Side-chain replacements in a minibinder against a Paenibacillus HxlR family regulator

The target is an HxlR family transcriptional regulator from Paenibacillus, or possibly one domain of it: MSEHSEHNEEYEVCTEVIGEVLKIVAVKRAVHVIGELHDGPQRFNRLRRNLGNISTQSLTVILRHLEQNGIIQRQVMPTMPVTVEYSLTEQGREFEDVLNVIHDWGASRREHRTSLGKASSLSEK

The starting binder has 82 residues and three helices: PDDGLDKHFDRAVEEFRKALKKGGVKDEKEIQELAEDYADEFIQKMVAGKPASNLAIEEKEFQKQIKIQAEFVKEAWKKLNQ

Computed backbone of the complex, before any changes:
């Protein structure tokens, strides 16, 4: 009769922690920004262009969100011209590993559904 | 429209392009790339203290600051190109 209160506490902690992680990627294009930084630091204008001309306002919001969550860092260089670069933090690279696991699970799931449905998805790309 | 930062960015690019040309930068592709770098930094500084839900830049403050920064860029590049 006491198993419900033990599970309730563990369940509440689990959903809170998972919810915090999911909020990091709930912002549109956040995963794309992380992916663009995989190979090293990028300037704002490069990110904007590589993300298909995402708006300056949208990209600013995404970068602020990721920075506030410790996923990226912003570095202003005292150079001429002034250089602002964004890069993954150590925590951001760890988070990338989490995203890779999510991708692998999702890709496997997609392949299973495709093999049951039909081959029409083979011609899309 | 909700694209206020985008319009400010475009305007800043144009002002920095003018400053770079007056500063002696000749190559058009270099001018454009540098101007975008300066405009990106300028916009990010102008909104640094603002919450993500309100990134608006007041027009008077934009005009004041872009003039100051464009002049700085022009003078800095004149020095480099002498």

The target site combines arginines (R43, R48, R49, R64, R74), polar residues such as N45, S55, T56, Q57 and T60, and largely nonpolar surface at F44, V76 and M80 through Y86. Every structure and effect here is computed, and none is measured. Each design is compared with the template, meaning the best design so far, which is initially the starting binder. Replacements are always in the binder.

Design 1 makes D37Q and E41K in helix 2. D37 forms a salt bridge with target R43 and hydrogen-bonds to N45, while E41 pairs with target R74 and touches V84. Is the predicted effect on affinity enhancing, neutral or detrimental?

Result: Strongly detrimental, with no reliable bound pose. Removing two acids and adding a lysine probably suits these arginines poorly, though the replacements cannot be judged separately.

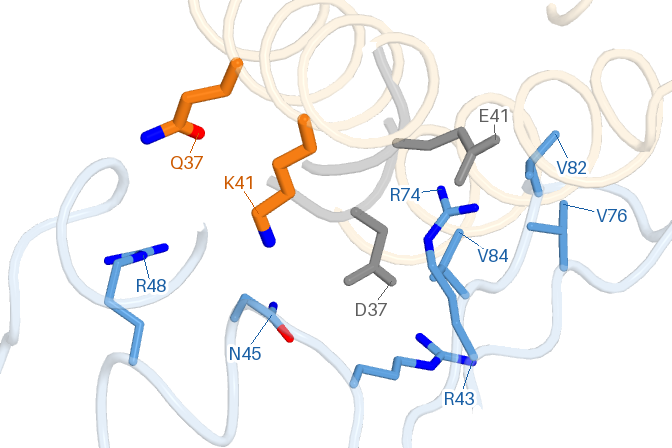
E41K and D37Q near target R43, N45, R74 and V84, with old side chains gray, new ones orange and target residues blue. Here and below, any dashes link polar atoms that lie close in one sampled model; the description keeps to bonds found in a majority of the models.

Design 2 combines D6S with D37V. D6, in helix 1, hydrogen-bonds to the backbone of target T56 and Q57, and D37 pairs with target R43. Does this affect binding?

Result: It seems to: predicted binding weakens greatly, and the binder's placement is uncertain. Losing either acid could be responsible.

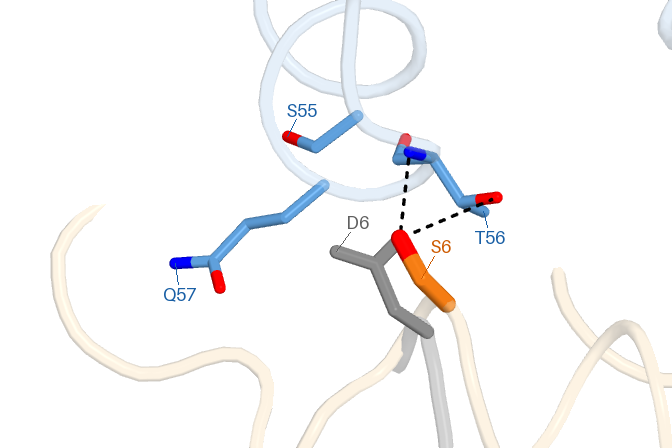
D6S beside target S55, T56 and Q57.

Design 3 carries D2A and F9N. D2, in the opening loop, grazes target Q57, and F9, in helix 1, rests against target R48. Would you expect these to help engagement?

Result: No, predicted engagement seems unaffected, and the template stays. A2 has no lasting contact and N9 only brushes target N45, R48 and T56, suggesting that neither original side chain is essential.

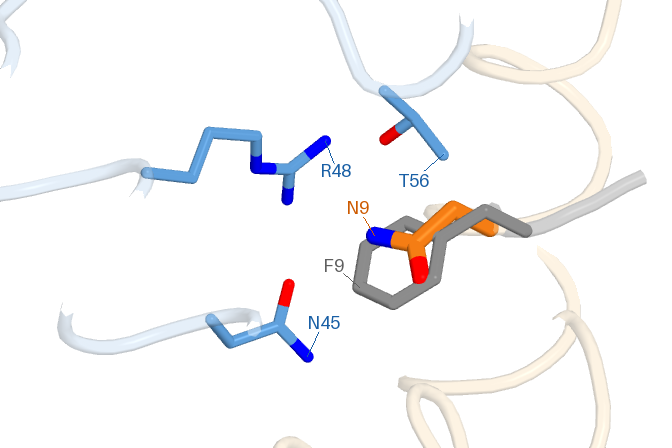
F9N beside target N45, R48 and T56.

Design 4 makes Q44M in helix 2, where the glutamine lies against target F44 and hydrogen-bonds to T60. How would you classify its effect on affinity?

Result: Detrimental in the prediction, with no dependable pose. Methionine is similar in size but has no amide, so the missing hydrogen bond is a likely cause.

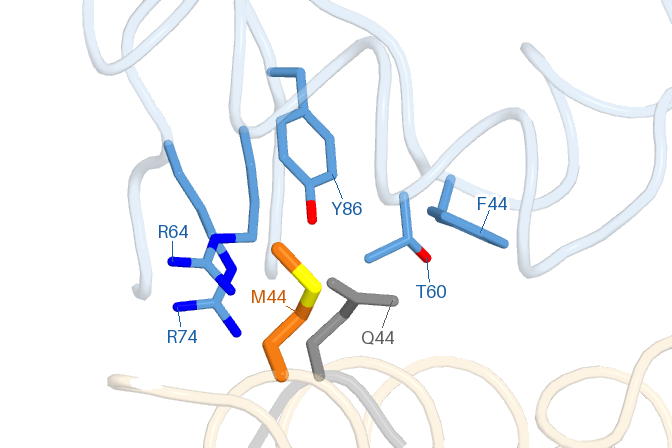
Q44M among target F44, T60, R64 and Y86.

Design 5 pairs D6L with A76I. D6 holds the backbone of target T56 and Q57, and A76, in helix 3, touches target M80. Does binding change?

Result: Apparently so: modelled binding is much weaker, and no clear pose emerges. Leucine cannot make the aspartate's hydrogen bonds, although A76I may contribute too.

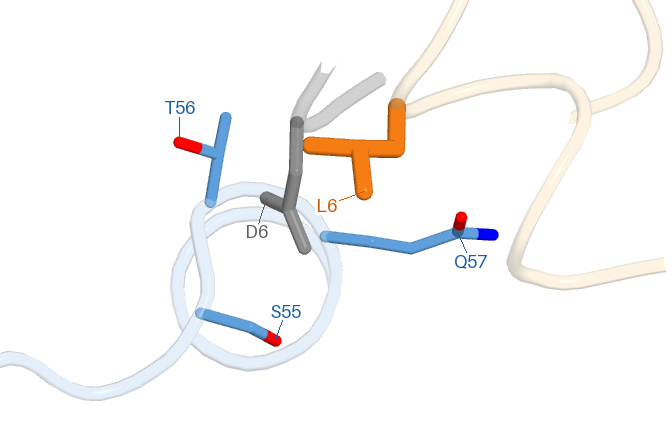
D6L beside target S55, T56 and Q57.

Design 6 makes R11E at a helix 1 position without stable target contact. Should this help the binder engage?

Result: No, it is predicted to hinder engagement, and the pose is uncertain. The contacts do not explain this.

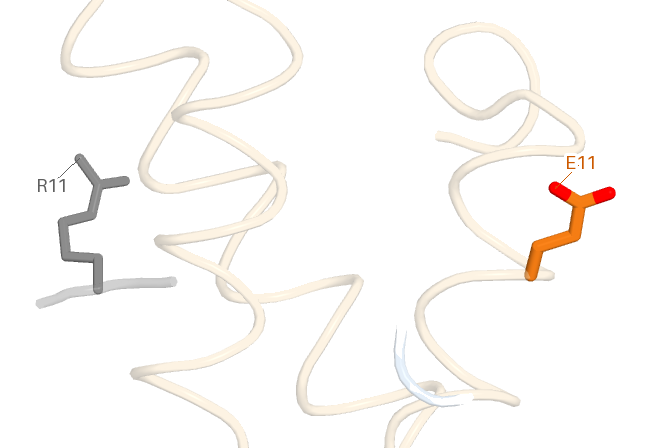
R11E, with no target residue near enough to draw.

Design 7 combines D3F with A76L. D3, in the opening loop, skims target Q57, and A76 touches target M80. Is the pair enhancing, neutral or detrimental?

Result: Enhancing, as computed, and both replacements enter the template. F3 lies against target Q57, and the backbones of binder F3 and P1 hydrogen-bond to that residue. L76 has no steady contact, so a better grip on Q57 is the likelier explanation, though neither replacement is tested alone. Several other contacts shift in this template.

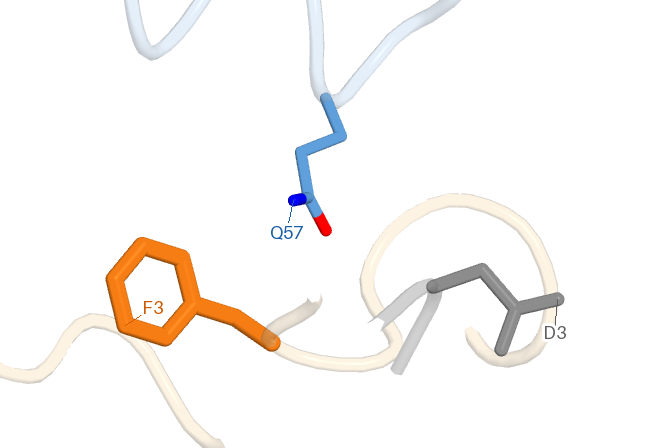
D3F beside target Q57.

Design 8 makes Q44M in the new template, where Q44 touches target F44 and hydrogen-bonds to T60 and Y86. Does it affect binding here?

Result: It seems to: predicted binding weakens. M44 leans on target R64 instead, and binder E36 loses its salt bridge to target R49. This spot appears to prefer an amide that can satisfy the target's hydroxyl groups.

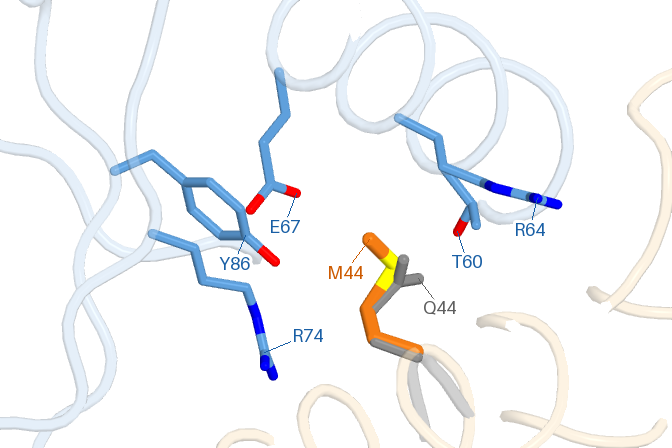
Q44M among target T60, R64, R74 and Y86.

Design 9 carries F9I and E41L. F9 now rests on target T56, and E41 lightly touches target R43, T83 and V84. Would you expect better engagement?

Result: No, modelled engagement suffers badly, with no trustworthy pose. Removing the acid near target R43 may be the cause, but F9I could share the blame.

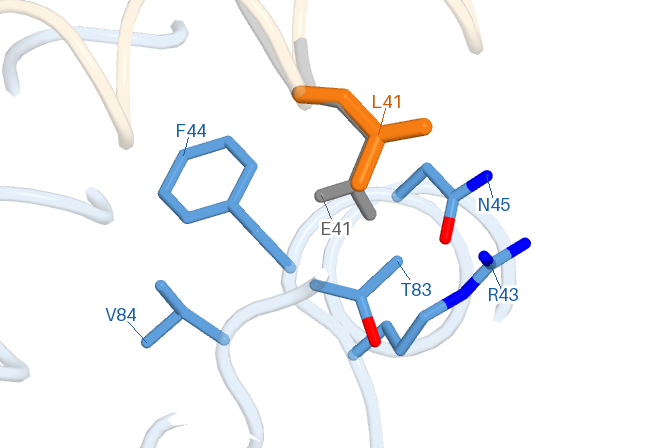
E41L near target R43, T83 and V84.

Design 10 combines F3H with D37Q. F3 contacts target Q57 through packing and a backbone hydrogen bond, and D37 now pairs with target R49. What is the effect on affinity?

Result: Strongly detrimental in the prediction, leaving the pose unresolved. Neutralizing D37 again accompanies a large loss, though poorer packing at position 3 may also matter.

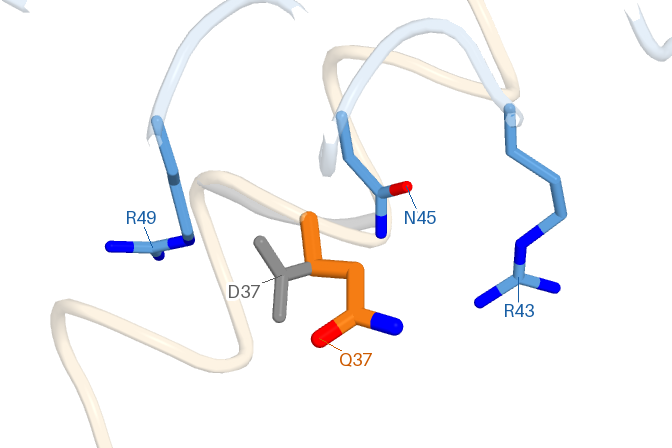
D37Q near target R43, N45 and R49.

Design 11 makes L5P in helix 1. L5 sits against target Q57 and T60, and its backbone hydrogen-bonds to Q57. Does this alter binding?

Result: It seems to: computed binding falls sharply, with no reliable pose. Proline lacks both a backbone NH and leucine's reach, so it probably disrupts these contacts or the helix.

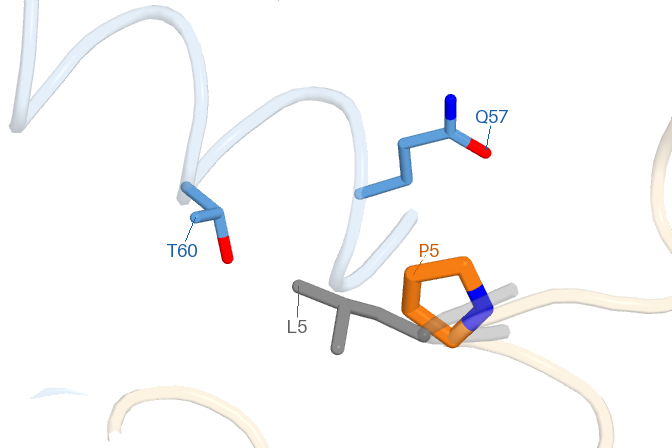
L5P beside target Q57 and T60.

Design 12 pairs D6N with A52T. D6 hydrogen-bonds to target S55 and the backbone of T56 and Q57, while binder loop residue A52 grazes target R64 and Q68. Should these help?

Result: No, they are predicted to hinder engagement severely, and placement is uncertain. Asparagine keeps aspartate's shape without its charge, hinting that the charge matters, though A52T clouds the comparison.

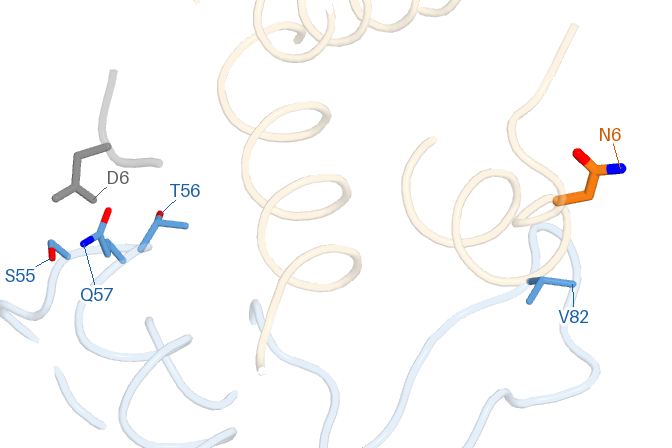
D6N near target S55, T56 and Q57.

Design 13 makes D6L alone, replacing the same hydrogen-bonding partner of target S55, T56 and Q57. Is it enhancing, neutral or detrimental?

Result: Strongly detrimental to predicted affinity, with no clear pose. Aspartate probably caps exposed backbone NH groups at the start of a target helix, a role that would also fit the poor serine and asparagine designs.

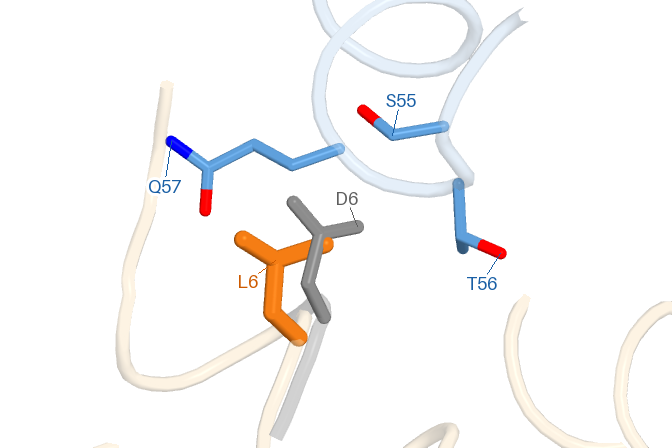
D6L near target S55, T56 and Q57.

Design 14 makes E41D, shortening an acid that only brushes target R43, T83 and V84. Does this affect binding?

Result: It seems to: predicted binding improves, and this becomes the template. D41 forms a salt bridge with target R43, touches V82 and T83, and hydrogen-bonds to the V84 backbone. Binder Q44 gains contact with target V84, and binder K45 with target V76 and V82. The shorter acid may let helix 2 sit more snugly.

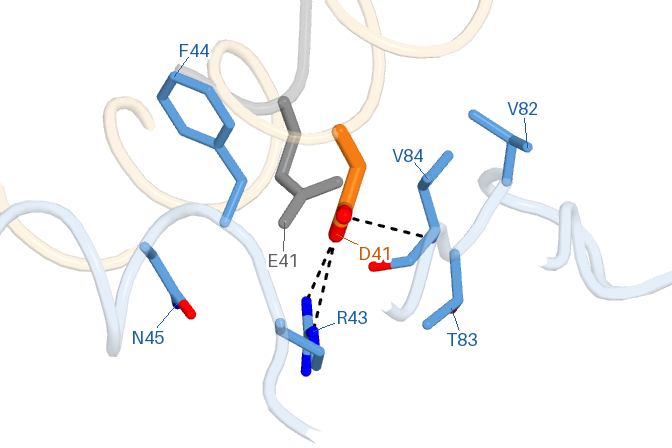
E41D among target R43, V82, T83 and V84.

Design 15 carries F42Y and F72W. F42, in helix 2, skims target V82, and F72, in helix 3, rests on target M80. Would you expect larger aromatics to help?

Result: No, they are predicted to hinder engagement. W72 still meets target M80, but Y42 has no lasting contact and binder D41 loses touch with target V82. The added bulk may disturb how the helices sit.

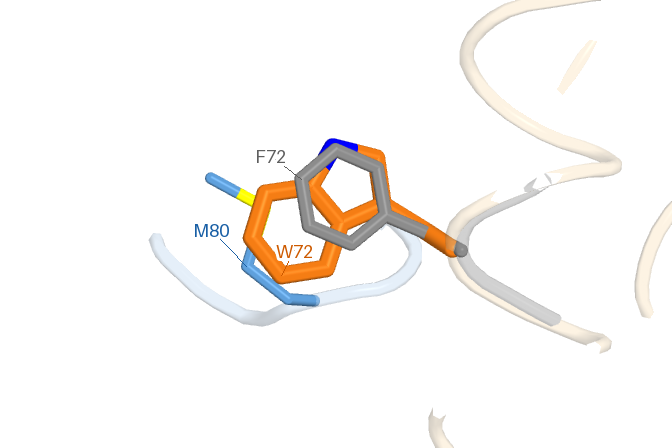
F72W beside target M80.

Design 16 combines D40S and K45F in helix 2. D40 touches target F44 and N45 and pairs with R48, while K45 lies on target V76 and V82. How would you classify their effect?

Result: Enhancing for predicted affinity, and both join the template. S40 keeps the packing and trades the salt bridge for a hydrogen bond to target N45. Binder F45 and Q69 meet target V82, while binder L5, D37 and D41 give up some contact. A small hydroxyl by the asparagine and a ring on the valine both plausibly help, but their shares are unknown.

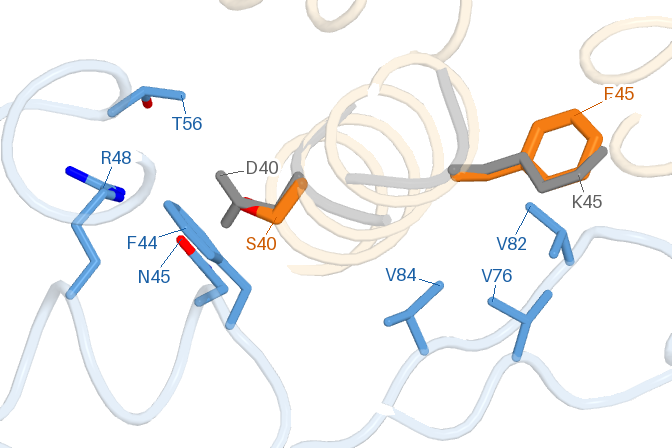
D40S and K45F near target F44, N45, R48, V76 and V82.

Design 17 makes E36K and D37E in helix 2. E36 pairs with target R48, and D37 hydrogen-bonds to target N45. Does binding change?

Result: It doesn't appear to in the prediction, so the template stays. K36 puts a positive charge near target R48, while E37 keeps the hydrogen bond and forms salt bridges with target R43 and R49. A loss and a gain may cancel.

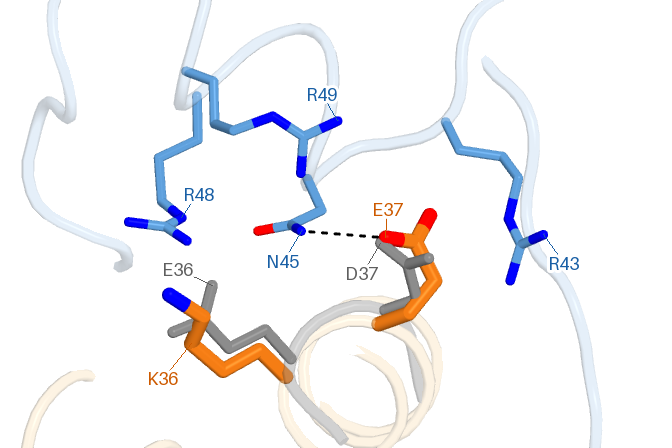
D37E and E36K near target R43, N45, R48 and R49.

Design 18 makes K50Y in a loop, where the K50 backbone hydrogen-bonds to target R64. Should this help engagement?

Result: No, modelled engagement seems unaffected, and the template is kept. Y50 makes the same bond, presumably because it needs no particular side chain. Binder G4 loses its backbone bond to target Q57 without evident cost.

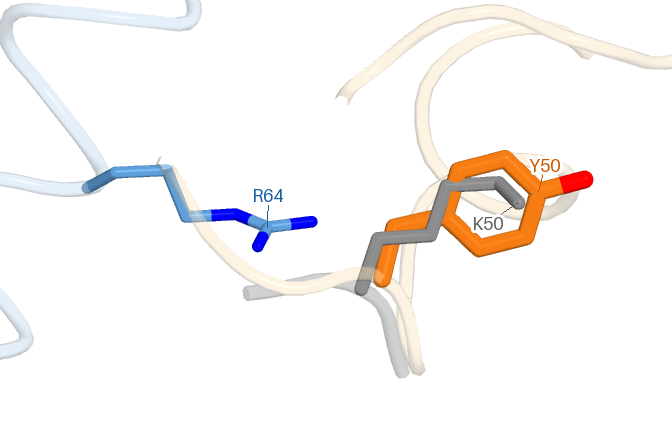
K50Y beside target R64.

Design 19 pairs D41V with L55P. D41 bridges to target R43 and touches T83, while binder loop residue L55 grazes target T60, V61 and R64. Is the effect enhancing, neutral or detrimental?

Result: Strongly detrimental, as computed. V41 only brushes target V82, and P55 target R64. Binder S40 loses its bond to target N45, and binder Q44 its packing against target V84 and Y86. New contacts from binder F45 and L76, to target V84 and M80 respectively, do not compensate. The missing salt bridge is a likely cause, though proline may also distort the loop.

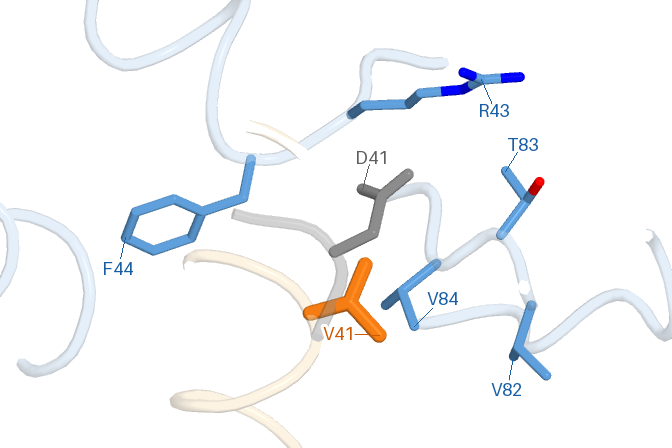
D41V among target R43, V82, T83 and V84.

Design 16 is the best overall, carrying D3F, D40S, E41D, K45F and A76L, with a confidently modelled interface and far better predicted binding than the start: PDFGLDKHFDRAVEEFRKALKKGGVKDEKEIQELAEDYASDFIQFMVAGKPASNLAIEEKEFQKQIKIQAEFVKELWKKLNQ

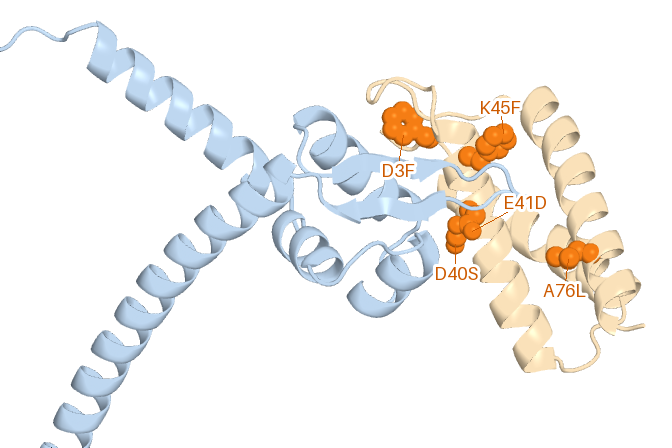
The final complex, with the target pale blue, the binder pale orange and side chains that differ from the start as orange spheres.

What does this target want from a binder? The predictions favor aspartate at binder position 6 for the backbone of target T56 and Q57, aspartate at 41 for target R43, and glutamine at 44 for target T60 and Y86. Leucine at 5 packs against target Q57 and T60. Less certainly, since the evidence comes from paired replacements, they favor an acid at 37 and serine at 40 near target N45, and phenylalanines at 3 and 45 against target Q57 and V82. Binder positions 2 and 50 appear tolerant. The predictions argue against removing the acids at 6, 37 and 41, and against proline at 5, glutamate at 11, methionine at 44, or enlarging the aromatics at 42 and 72 together.